# Side-chain substitutions in a nanobody modelled against a DUF6916 protein

The target was a DUF6916 domain-containing protein from *Pseudoalteromonas phenolica*, possibly a single domain of the full protein.

Target sequence: MPENEQQEIGDINFAQSLIKLSLESLKPMEGNTIEITSLTSNQSFKAQIDEVVIGKTEGKRWESFVIYLDVCPKQDVVLTQGYYRVNFNELGIYDLFSSPNSETELEFCFNFDKKLRAEEKALKTS

The binder was a nanobody of 113 residues, numbered sequentially along the chain and not by an antibody convention.

Starting sequence: DVQLVESGGGLVQPGGSLRLSCAASESTFTSYSSAWYRQGPGEQRELVAVIFRSGDTYYADSVKGRFTISRDNAKNMVYLLMSNLRPEDTAVYYCNRRPNLPWGQGTQVTVSS

Structure prediction before any mutation:
Amino acid sequence: MPENEQQEIGDINFAQSLIKLSLESLKPMEGNTIEITSLTSNQSFKAQIDEVVIGKTEGKRWESFVIYLDVCPKQDVVLTQGYYRVNFNELGIYDLFSSPNSETELEFCFNFDKKLRAEEKALKTS
Amino acid sequence: DVQLVESGGGLVQPGGSLRLSCAASESTFTSYSSAWYRQGPGEQRELVAVIFRSGDTYYADSVKGRFTISRDNAKNMVYLLMSNLRPEDTAVYYCNRRPNLPWGQGTQVTVSS
């Protein structure tokens, strides 16, 4: 019997647009607490955004940034490699992959081709 | 560029106490979460304790109730107070904000009778 169909691994939205997620939009969220659901365990928990940084591949071609989050204390949460449903509040809800850094830390890495991302933004404003 | 220096390790008998210190070169270091890790002989580095942005803490089950992480923002210091030490606490202890950043030399803690 399905426990929660939106929590099953087969419900991951691989076609989602990530246009609203950028260093500029996420950096002001440092310190905020957000809701995350593991799509592997269906476990929901709160996490605090610790730091948003420029990624290693950032340059002329690539827009790269990384977001680090800490699982809030007093929650019985086991972090595993896999997809997470992340609620960035007004920026939207996204299914993102993480290989956790520790028992308490999640990392989401973003790498976008700047030309393709600019074309996507232009289509949405025209 | 943040420079981190761990200190306060040493040789101690079982049941003893030590306070480890982590000194940071930049005043904003304690604005983020900070952690203590340890690596025993032939073992992988493991998380020991975290102090989050909020001041809330996390402890590994093996040290809960015996270790206390704290920080002093004015001094740019993070501490690990270790009490009731056991031989299995023998390790090199490291401070860092997260495991994928560069590590310092650490400070050795040896618990032996």

The site on the target was strongly acidic. Its strands carried Asp50, Glu51, Asp70 and Glu105 alongside Gln48 and Tyr68, while neighbouring loops supplied Glu30, Pro73, Asn101 and Thr104. All structures and effects on binding described here came from a prediction model, not from experiments. Each step altered the best design so far, termed the parent, and was compared with it.

## 1. Proline 99

The first substitution changed proline 99 to leucine in the binder's CDR3, where the proline rested against target Asn101. The predicted effect was negative, and the parent was retained. Leucine still touched Asn101, but binder Asn100 lost its hydrogen bond to target Tyr68. Proline's restricted backbone may have held its neighbour in position.

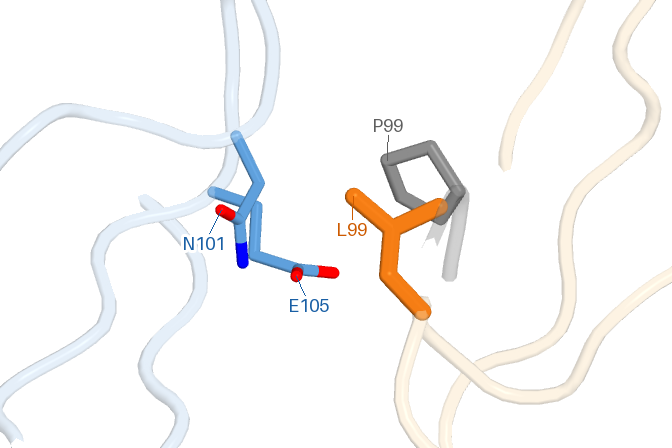
Proline 99 to leucine near target Asn101 and Glu105, with the old side chain gray, the new one orange and target residues blue. In every panel, a dashed line is a polar contact in that particular model; some don't hold up in repeat predictions, and the text doesn't count them.

## 2. Valine 50 and arginine 98

Binder valine 50 was changed to threonine and arginine 98 to serine. Val50 only grazed target Thr104, whereas Arg98 lay against Tyr68 and formed salt bridges with Asp50, Glu51 and Glu105. The calculation strongly disfavored the pair, which was discarded. No reliable complex emerged. Removing a positive charge from this acidic cluster was the likelier cause, although neither substitution was tested alone.

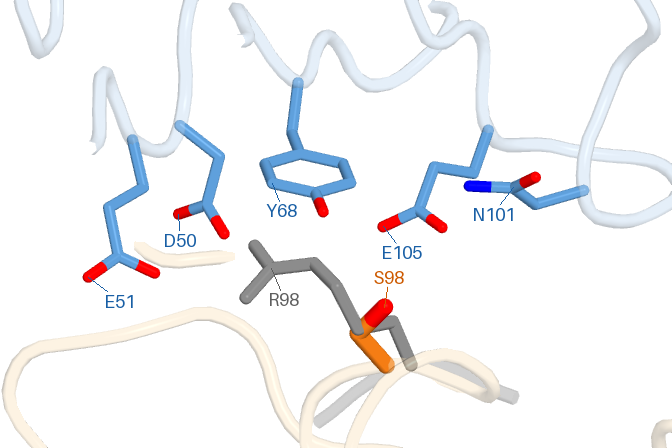
Arginine 98 to serine, overlaid on the parent's pose, near target Asp50, Glu51, Tyr68 and Glu105.

## 3. Serine 33 and phenylalanine 52

This step changed serine 33 to leucine and phenylalanine 52 to leucine. In CDR1, Ser33 hydrogen-bonded to target Asp50 and Asp70; in CDR2, Phe52 covered Asp70, Pro73 and Thor104's side of the site. By the model, the variant was far less likely to bind, and the parent stood. Its placement was uncertain. Leucine at 33 would put hydrocarbon against carboxylates, a plausible penalty that could not be separated from the change at 52.

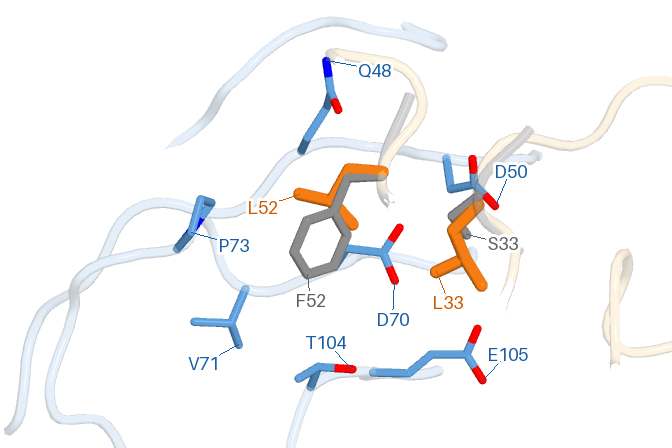
Leucines at positions 33 and 52, overlaid on the parent's pose, near target Asp50, Asp70, Pro73 and Thr104.

## 4. Serine 54 and tyrosine 58

Within CDR2, serine 54 to alanine was combined with tyrosine 58 to isoleucine. Ser54 brushed target Gln48, and Tyr58 leaned on Thr104. The predicted effect was strongly negative, so both were dropped. The model found no dependable pose, and the modest original contacts did not explain so large a loss.

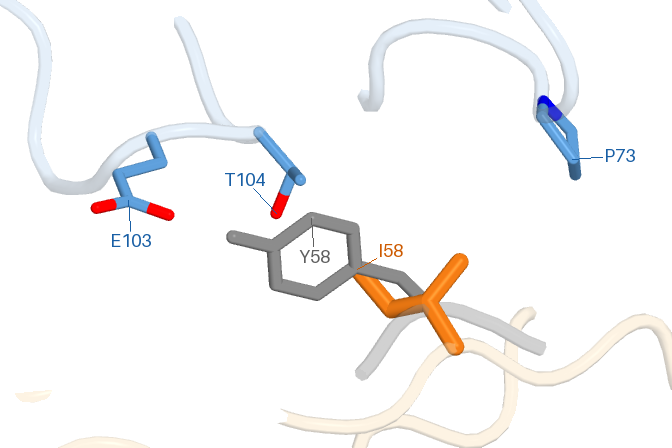
Tyrosine 58 to isoleucine beside target Pro73, Glu103 and Thr104.

## 5. Arginine 53

The binder's arginine 53 was changed to lysine. This CDR2 arginine touched target Gly31 and Gln48, formed salt bridges with Glu30 and Asp50, and hydrogen-bonded to the Asp50 backbone. The predicted effect was neutral, and arginine stayed. Lysine lost the salt bridges but kept the backbone bond, while binder Ser54 gained a bond to Gln48 and Arg98 lost its bridge to Glu105. A long, positive hydrogen-bond donor apparently sufficed here.

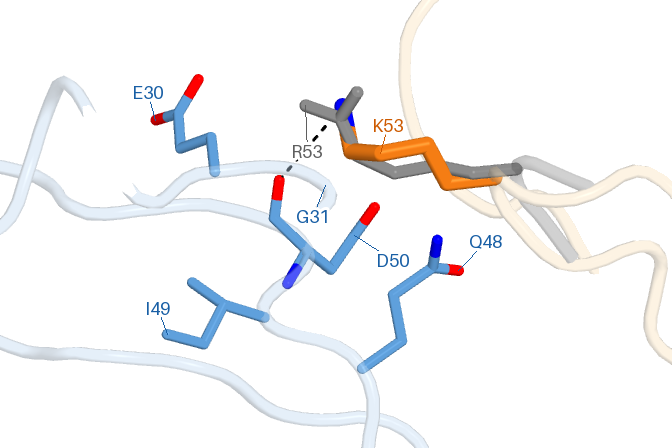
Arginine 53 to lysine among target Glu30, Gly31, Gln48 and Asp50.

## 6. Threonine 57

Next came threonine 57 to isoleucine, at a CDR2 position that scarcely reached target Pro73. The calculation had no real preference, leaving the parent in place. Isoleucine remained equally peripheral, which probably explained the tolerance. Binder Ser54 again bonded to Gln48, and Arg98 lost its bridges to Asp50 and Glu105 without evident net cost.

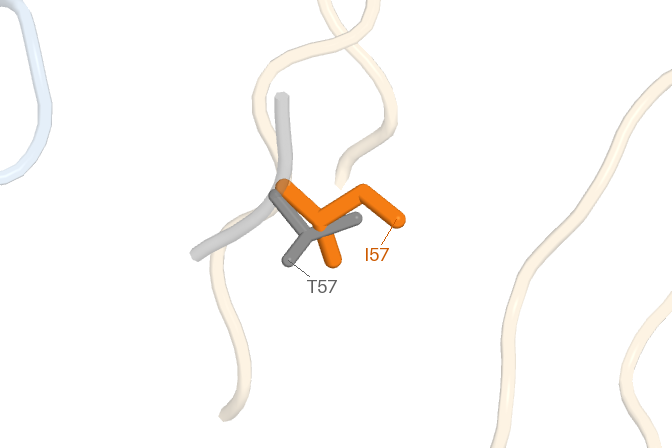
Threonine 57 to isoleucine, with no target residue near enough to be drawn.

## 7. Arginine 53

Binder arginine 53, which spanned target Glu30 and Asp50, was changed to leucine. The model judged this variant much less likely to bind, and it was rejected. It had no credible docked position. Unlike lysine, leucine offered neither charge nor a side-chain donor, and probably left the acidic groups without a partner.

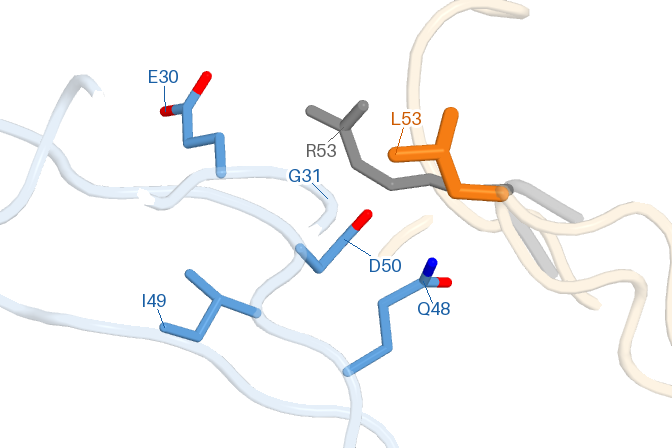
Arginine 53 to leucine near target Glu30, Gln48 and Asp50.

## 8. Positions 53, 54, 97 and 98

The substitutions were arginine 53 to tyrosine, serine 54 to asparagine, arginine 97 to methionine and arginine 98 to lysine. These binder arginines had formed salt bridges, Arg53 with target Glu30 and Asp50, Arg97 with Glu51, and Arg98 with Asp50, Glu51 and Glu105; Ser54 skimmed Gln48. The set was heavily disfavored by the calculation and not kept. No convincing complex formed, perhaps because of the lost positive charge, though no single substitution could be blamed.

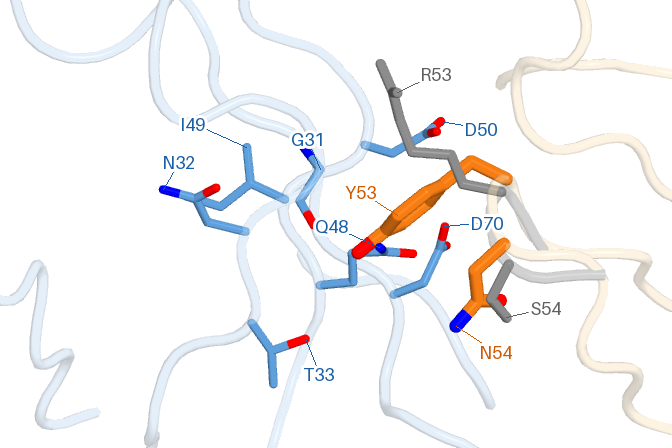
Arginine 53 to tyrosine and serine 54 to asparagine, overlaid on the parent's pose, near target Gly31, Gln48 and Asp50.

## 9. Arginine 53

Arginine 53 to tyrosine was then made alone, replacing the binder's partner for target Glu30 and Asp50. The predicted effect was sharply negative, and the parent remained. The pose was again unresolved, so this substitution could by itself have accounted for step 8. Since lysine was tolerated but leucine and tyrosine were not, the position appeared to need a flexible, positive side chain.

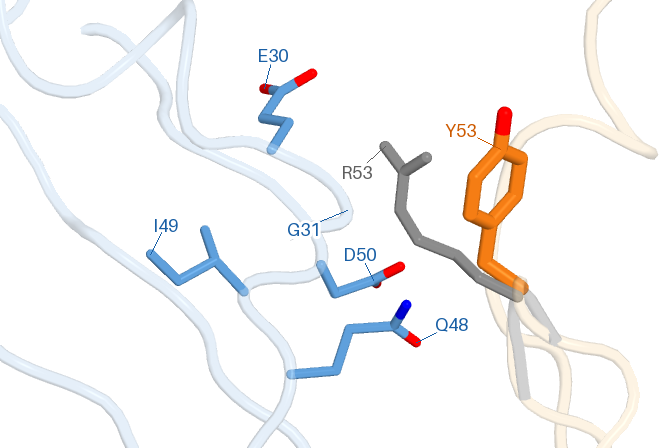
Arginine 53 to tyrosine, overlaid on the parent's pose, near target Glu30, Gln48 and Asp50.

## 10. Tyrosine 32 and phenylalanine 52

Binder tyrosine 32 was changed to phenylalanine and phenylalanine 52 to leucine. Tyr32 lay across target Asp50 and Glu51, and Phe52 across Asp70, Pro73 and Thr104. The calculation favored the pair, which became the parent. Phe32 kept the tyrosine's contacts, while Leu52 touched Gln48 and Asp70. Binder Arg53 and Ser54 gained hydrogen bonds to Gln48, although Arg53 lost some packing and Arg98 its bridge to Asp50. The smaller residue at 52 may have let CDR2 settle against Gln48, but its contribution was not isolated. Its tolerance here cast suspicion on Leu33 in step 3.

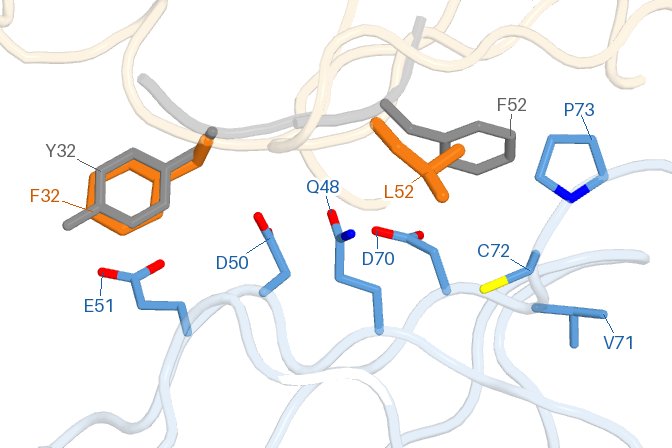
Tyrosine 32 to phenylalanine and phenylalanine 52 to leucine beside target Gln48, Asp50, Glu51 and Asp70.

## 11. Positions 33, 52, 54 and 58

This step changed serine 33 to tyrosine, leucine 52 to phenylalanine, serine 54 to tyrosine and tyrosine 58 to aspartate. On the target, Ser33 had bonded to Asp50 and Asp70, Leu52 met Gln48 and Asp70, Ser54 bonded to Gln48, and Tyr58 touched Thr104. Binding became far less likely by the model, and none was carried forward. The variant could not be placed reliably. Crowding by the new rings and repulsion of the added acid were both possible.

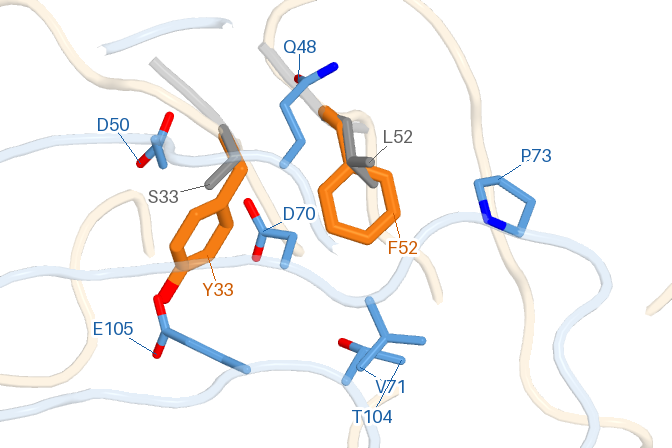
Serine 33 to tyrosine and leucine 52 to phenylalanine, overlaid on the parent's pose, near target Gln48, Asp50 and Asp70.

## 12. Serine 33

Binder serine 33, hydrogen-bonded to target Asp50 and Asp70, was changed to lysine. The predicted effect was negligible, so serine was retained. Lysine preserved the main-chain bond to Asp50 and formed salt bridges with Asp70 and Glu105. These may only have repaid the loss of serine's side-chain bonds and the cost of shedding water from charged groups.

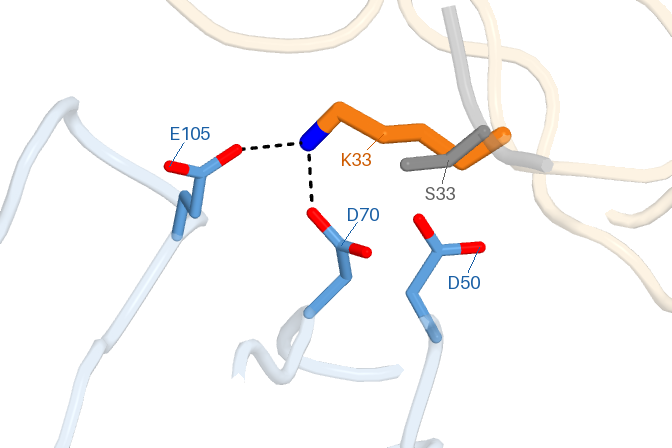
Serine 33 to lysine among target Asp50, Asp70 and Glu105.

## 13. Serine 33

The same partner of target Asp50 and Asp70 was changed again, serine 33 to arginine. This variant was disfavored by the calculation and set aside. Arginine made the same salt bridges as lysine and packed more extensively, while binder Arg98 regained its bridge to Asp50 and Pro99 lost touch with target Asn101. The bulkier group may have disturbed CDR3, but the contacts did not clearly explain the result.

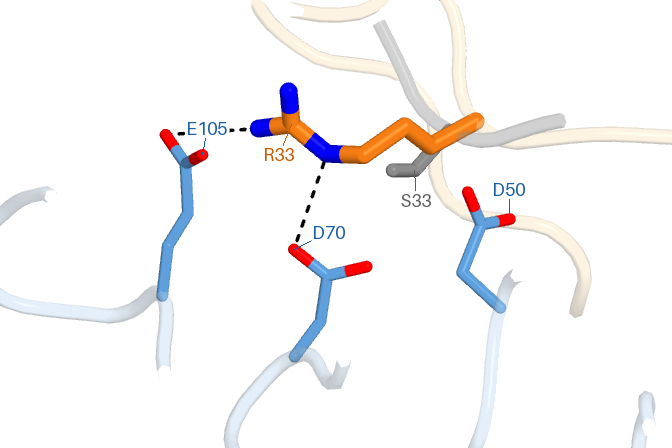
Serine 33 to arginine among target Asp50, Asp70 and Glu105.

## 14. Leucine 52

Binder leucine 52, resting on target Gln48 and Asp70, was changed to isoleucine. The predicted effect was positive, and this design became the parent. Isoleucine kept those contacts and added Cys72. Elsewhere, binder framework residue Leu47 met target Glu103, Arg53 packed against Asp50, and Tyr58 reached Pro73. As the isomers differ only in branching, a better fit of shape was the likely reason.

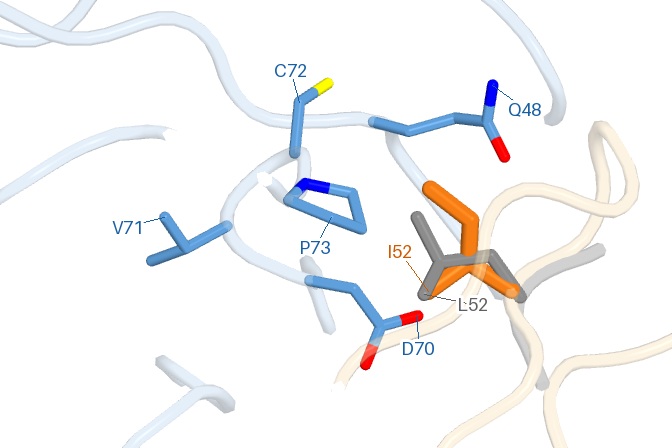
Leucine 52 to isoleucine beside target Gln48, Asp70, Cys72 and Pro73.

## 15. Positions 32, 33, 56 and 100

The substitutions were phenylalanine 32 to tyrosine, serine 33 to lysine, aspartate 56 to glutamate and asparagine 100 to aspartate. On the target, Phe32 covered Asp50 and Glu51, Ser33 bonded to Asp50 and Asp70, Asp56 touched Pro73, and Asn100 by now only skirted Tyr68, Asn101 and Glu107. By the model, the variant was more likely to bind, and all were carried forward.

Tyr32 and Glu56 kept their predecessors' contacts, Lys33 bridged to Asp70 and Glu105, and Asp100 hydrogen-bonded to Tyr68. Binder Arg98 shifted its packing from Glu105 to Glu51 and Val53, Pro99 met Tyr68, and Tyr58 left Pro73. Lys33 and CDR3 may have shared the acidic surface more effectively, but this step could not apportion credit.

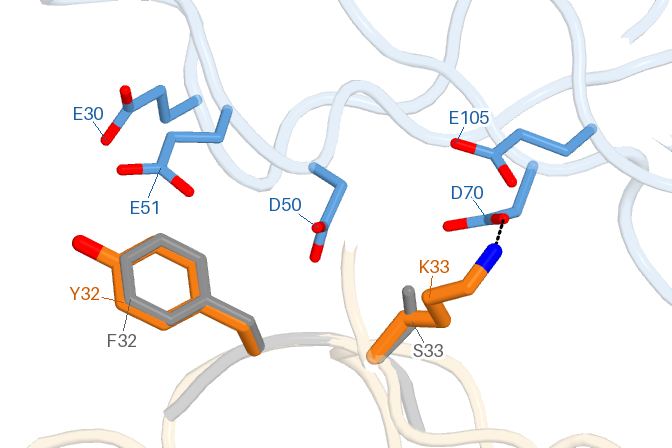
Phenylalanine 32 to tyrosine and serine 33 to lysine near target Asp50, Glu51, Asp70 and Glu105.

## 16. Lysine 33

The reversal, lysine 33 to serine, replaced the binder's partner in salt bridges with target Asp70 and Glu105. It was strongly disfavored by the calculation, and lysine stayed. No trustworthy pose remained. Lysine thus mattered here despite being neutral in step 12. Its charge may have become necessary once Asp100 added another acid and Arg98 had moved away from Glu105.

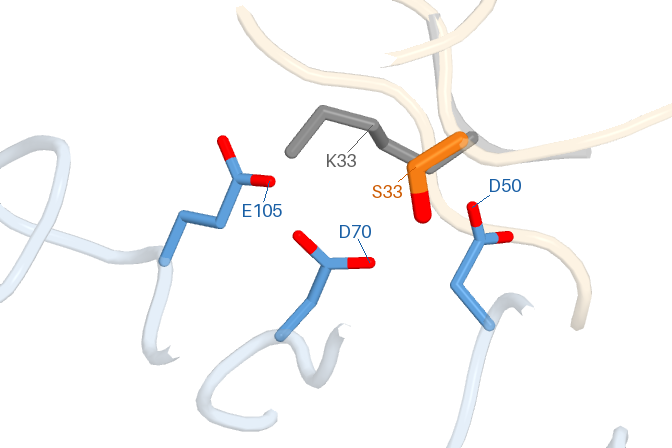
Lysine 33 to serine, overlaid on the parent's pose, near target Asp50, Asp70 and Glu105.

## 17. Positions 52, 53, 56 and 97

This step changed isoleucine 52 to phenylalanine, arginine 53 to histidine, glutamate 56 to aspartate and arginine 97 to lysine. On the target, Ile52 contacted Gln48, Asp70 and Cys72, Arg53 bridged Glu30 and Asp50, Glu56 touched Pro73, and Arg97 paired with Glu51. The predicted effect was severely negative, and the parent was kept. The model could not settle on a complex. Histidine, short and mostly uncharged, was a suspect given the earlier results at 53, but was not tested separately.

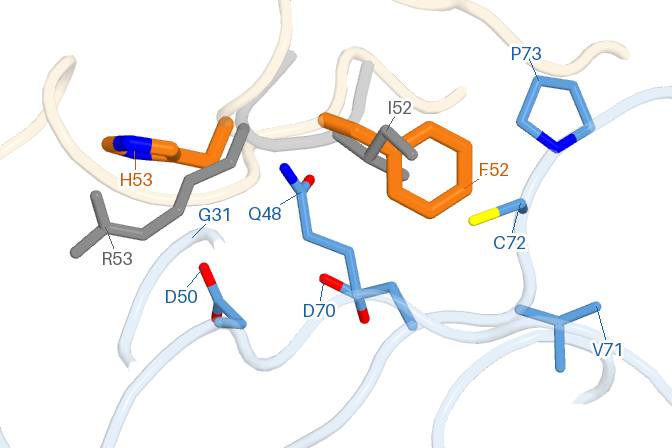
Isoleucine 52 to phenylalanine and arginine 53 to histidine near target Gln48, Asp50, Asp70 and Cys72.

## 18. Isoleucine 52 and leucine 101

Binder isoleucine 52 was changed to phenylalanine and leucine 101 to isoleucine. Ile52 sat against target Gln48, Asp70 and Cys72, whereas Leu101 had no consistent target contact. The model rated this variant much less likely to bind, and it was discarded. Phe52 returned to Asp70, Pro73 and Thr104, and binder Arg53 and Ser54 lost their hydrogen bonds to Gln48. Because Ile101 also stayed clear of the target, the ring was the more probable cause, though an indirect effect of Ile101 remained possible.

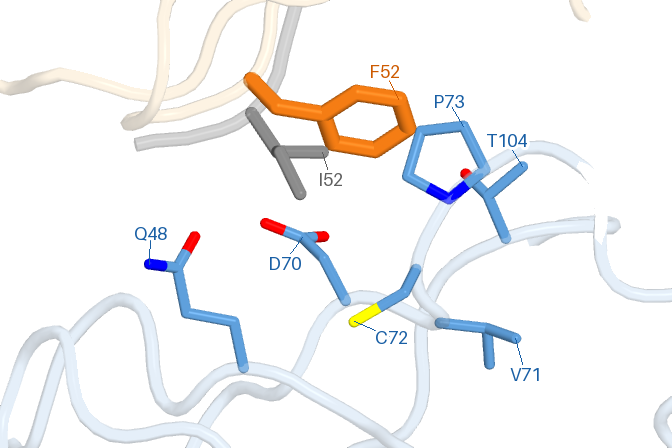
Isoleucine 52 to phenylalanine near target Gln48, Asp70, Pro73 and Thr104.

## The final design and what the predictions favored

The best design was that of step 15. It differed from the start by serine 33 to lysine, phenylalanine 52 to isoleucine, aspartate 56 to glutamate and asparagine 100 to aspartate. By the model, it was far more likely to bind than the starting nanobody, and its interface was predicted with confidence.

Final sequence: DVQLVESGGGLVQPGGSLRLSCAASESTFTSYKSAWYRQGPGEQRELVAVIIRSGETYYADSVKGRFTISRDNAKNMVYLLMSNLRPEDTAVYYCNRRPDLPWGQGTQVTVSS

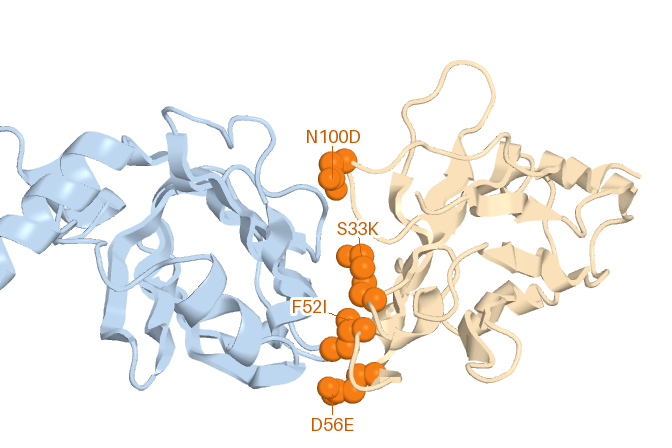
The final complex, with the target pale blue, the binder pale orange and side chains that differ from the start as orange spheres.

The predictions favored positive side chains placed precisely on the target's acids. Binder position 53, facing Glu30 and Asp50, took arginine or lysine. Position 33, facing Asp70 and Glu105, needed lysine in the final context. Arg97 and Arg98 paired with Glu51, although neither was varied alone.

Around these charges, the model preferred a compact, branched isoleucine at 52, accompanied by hydrogen bonds from Arg53 and Ser54 to target Gln48. The favored designs also had an aromatic ring at 32 over Asp50 and Glu51, Tyr58 against Thr104, and Pro99 in CDR3, finally joined by Asp100 bonding to Tyr68. The calculations argued against uncharged residues at 53, arginine at 33, leucine at 99 and, less directly, a return to phenylalanine at 52. Additional salt bridges alone did not guarantee better predicted binding, and the value of a charge depended on the residues around it.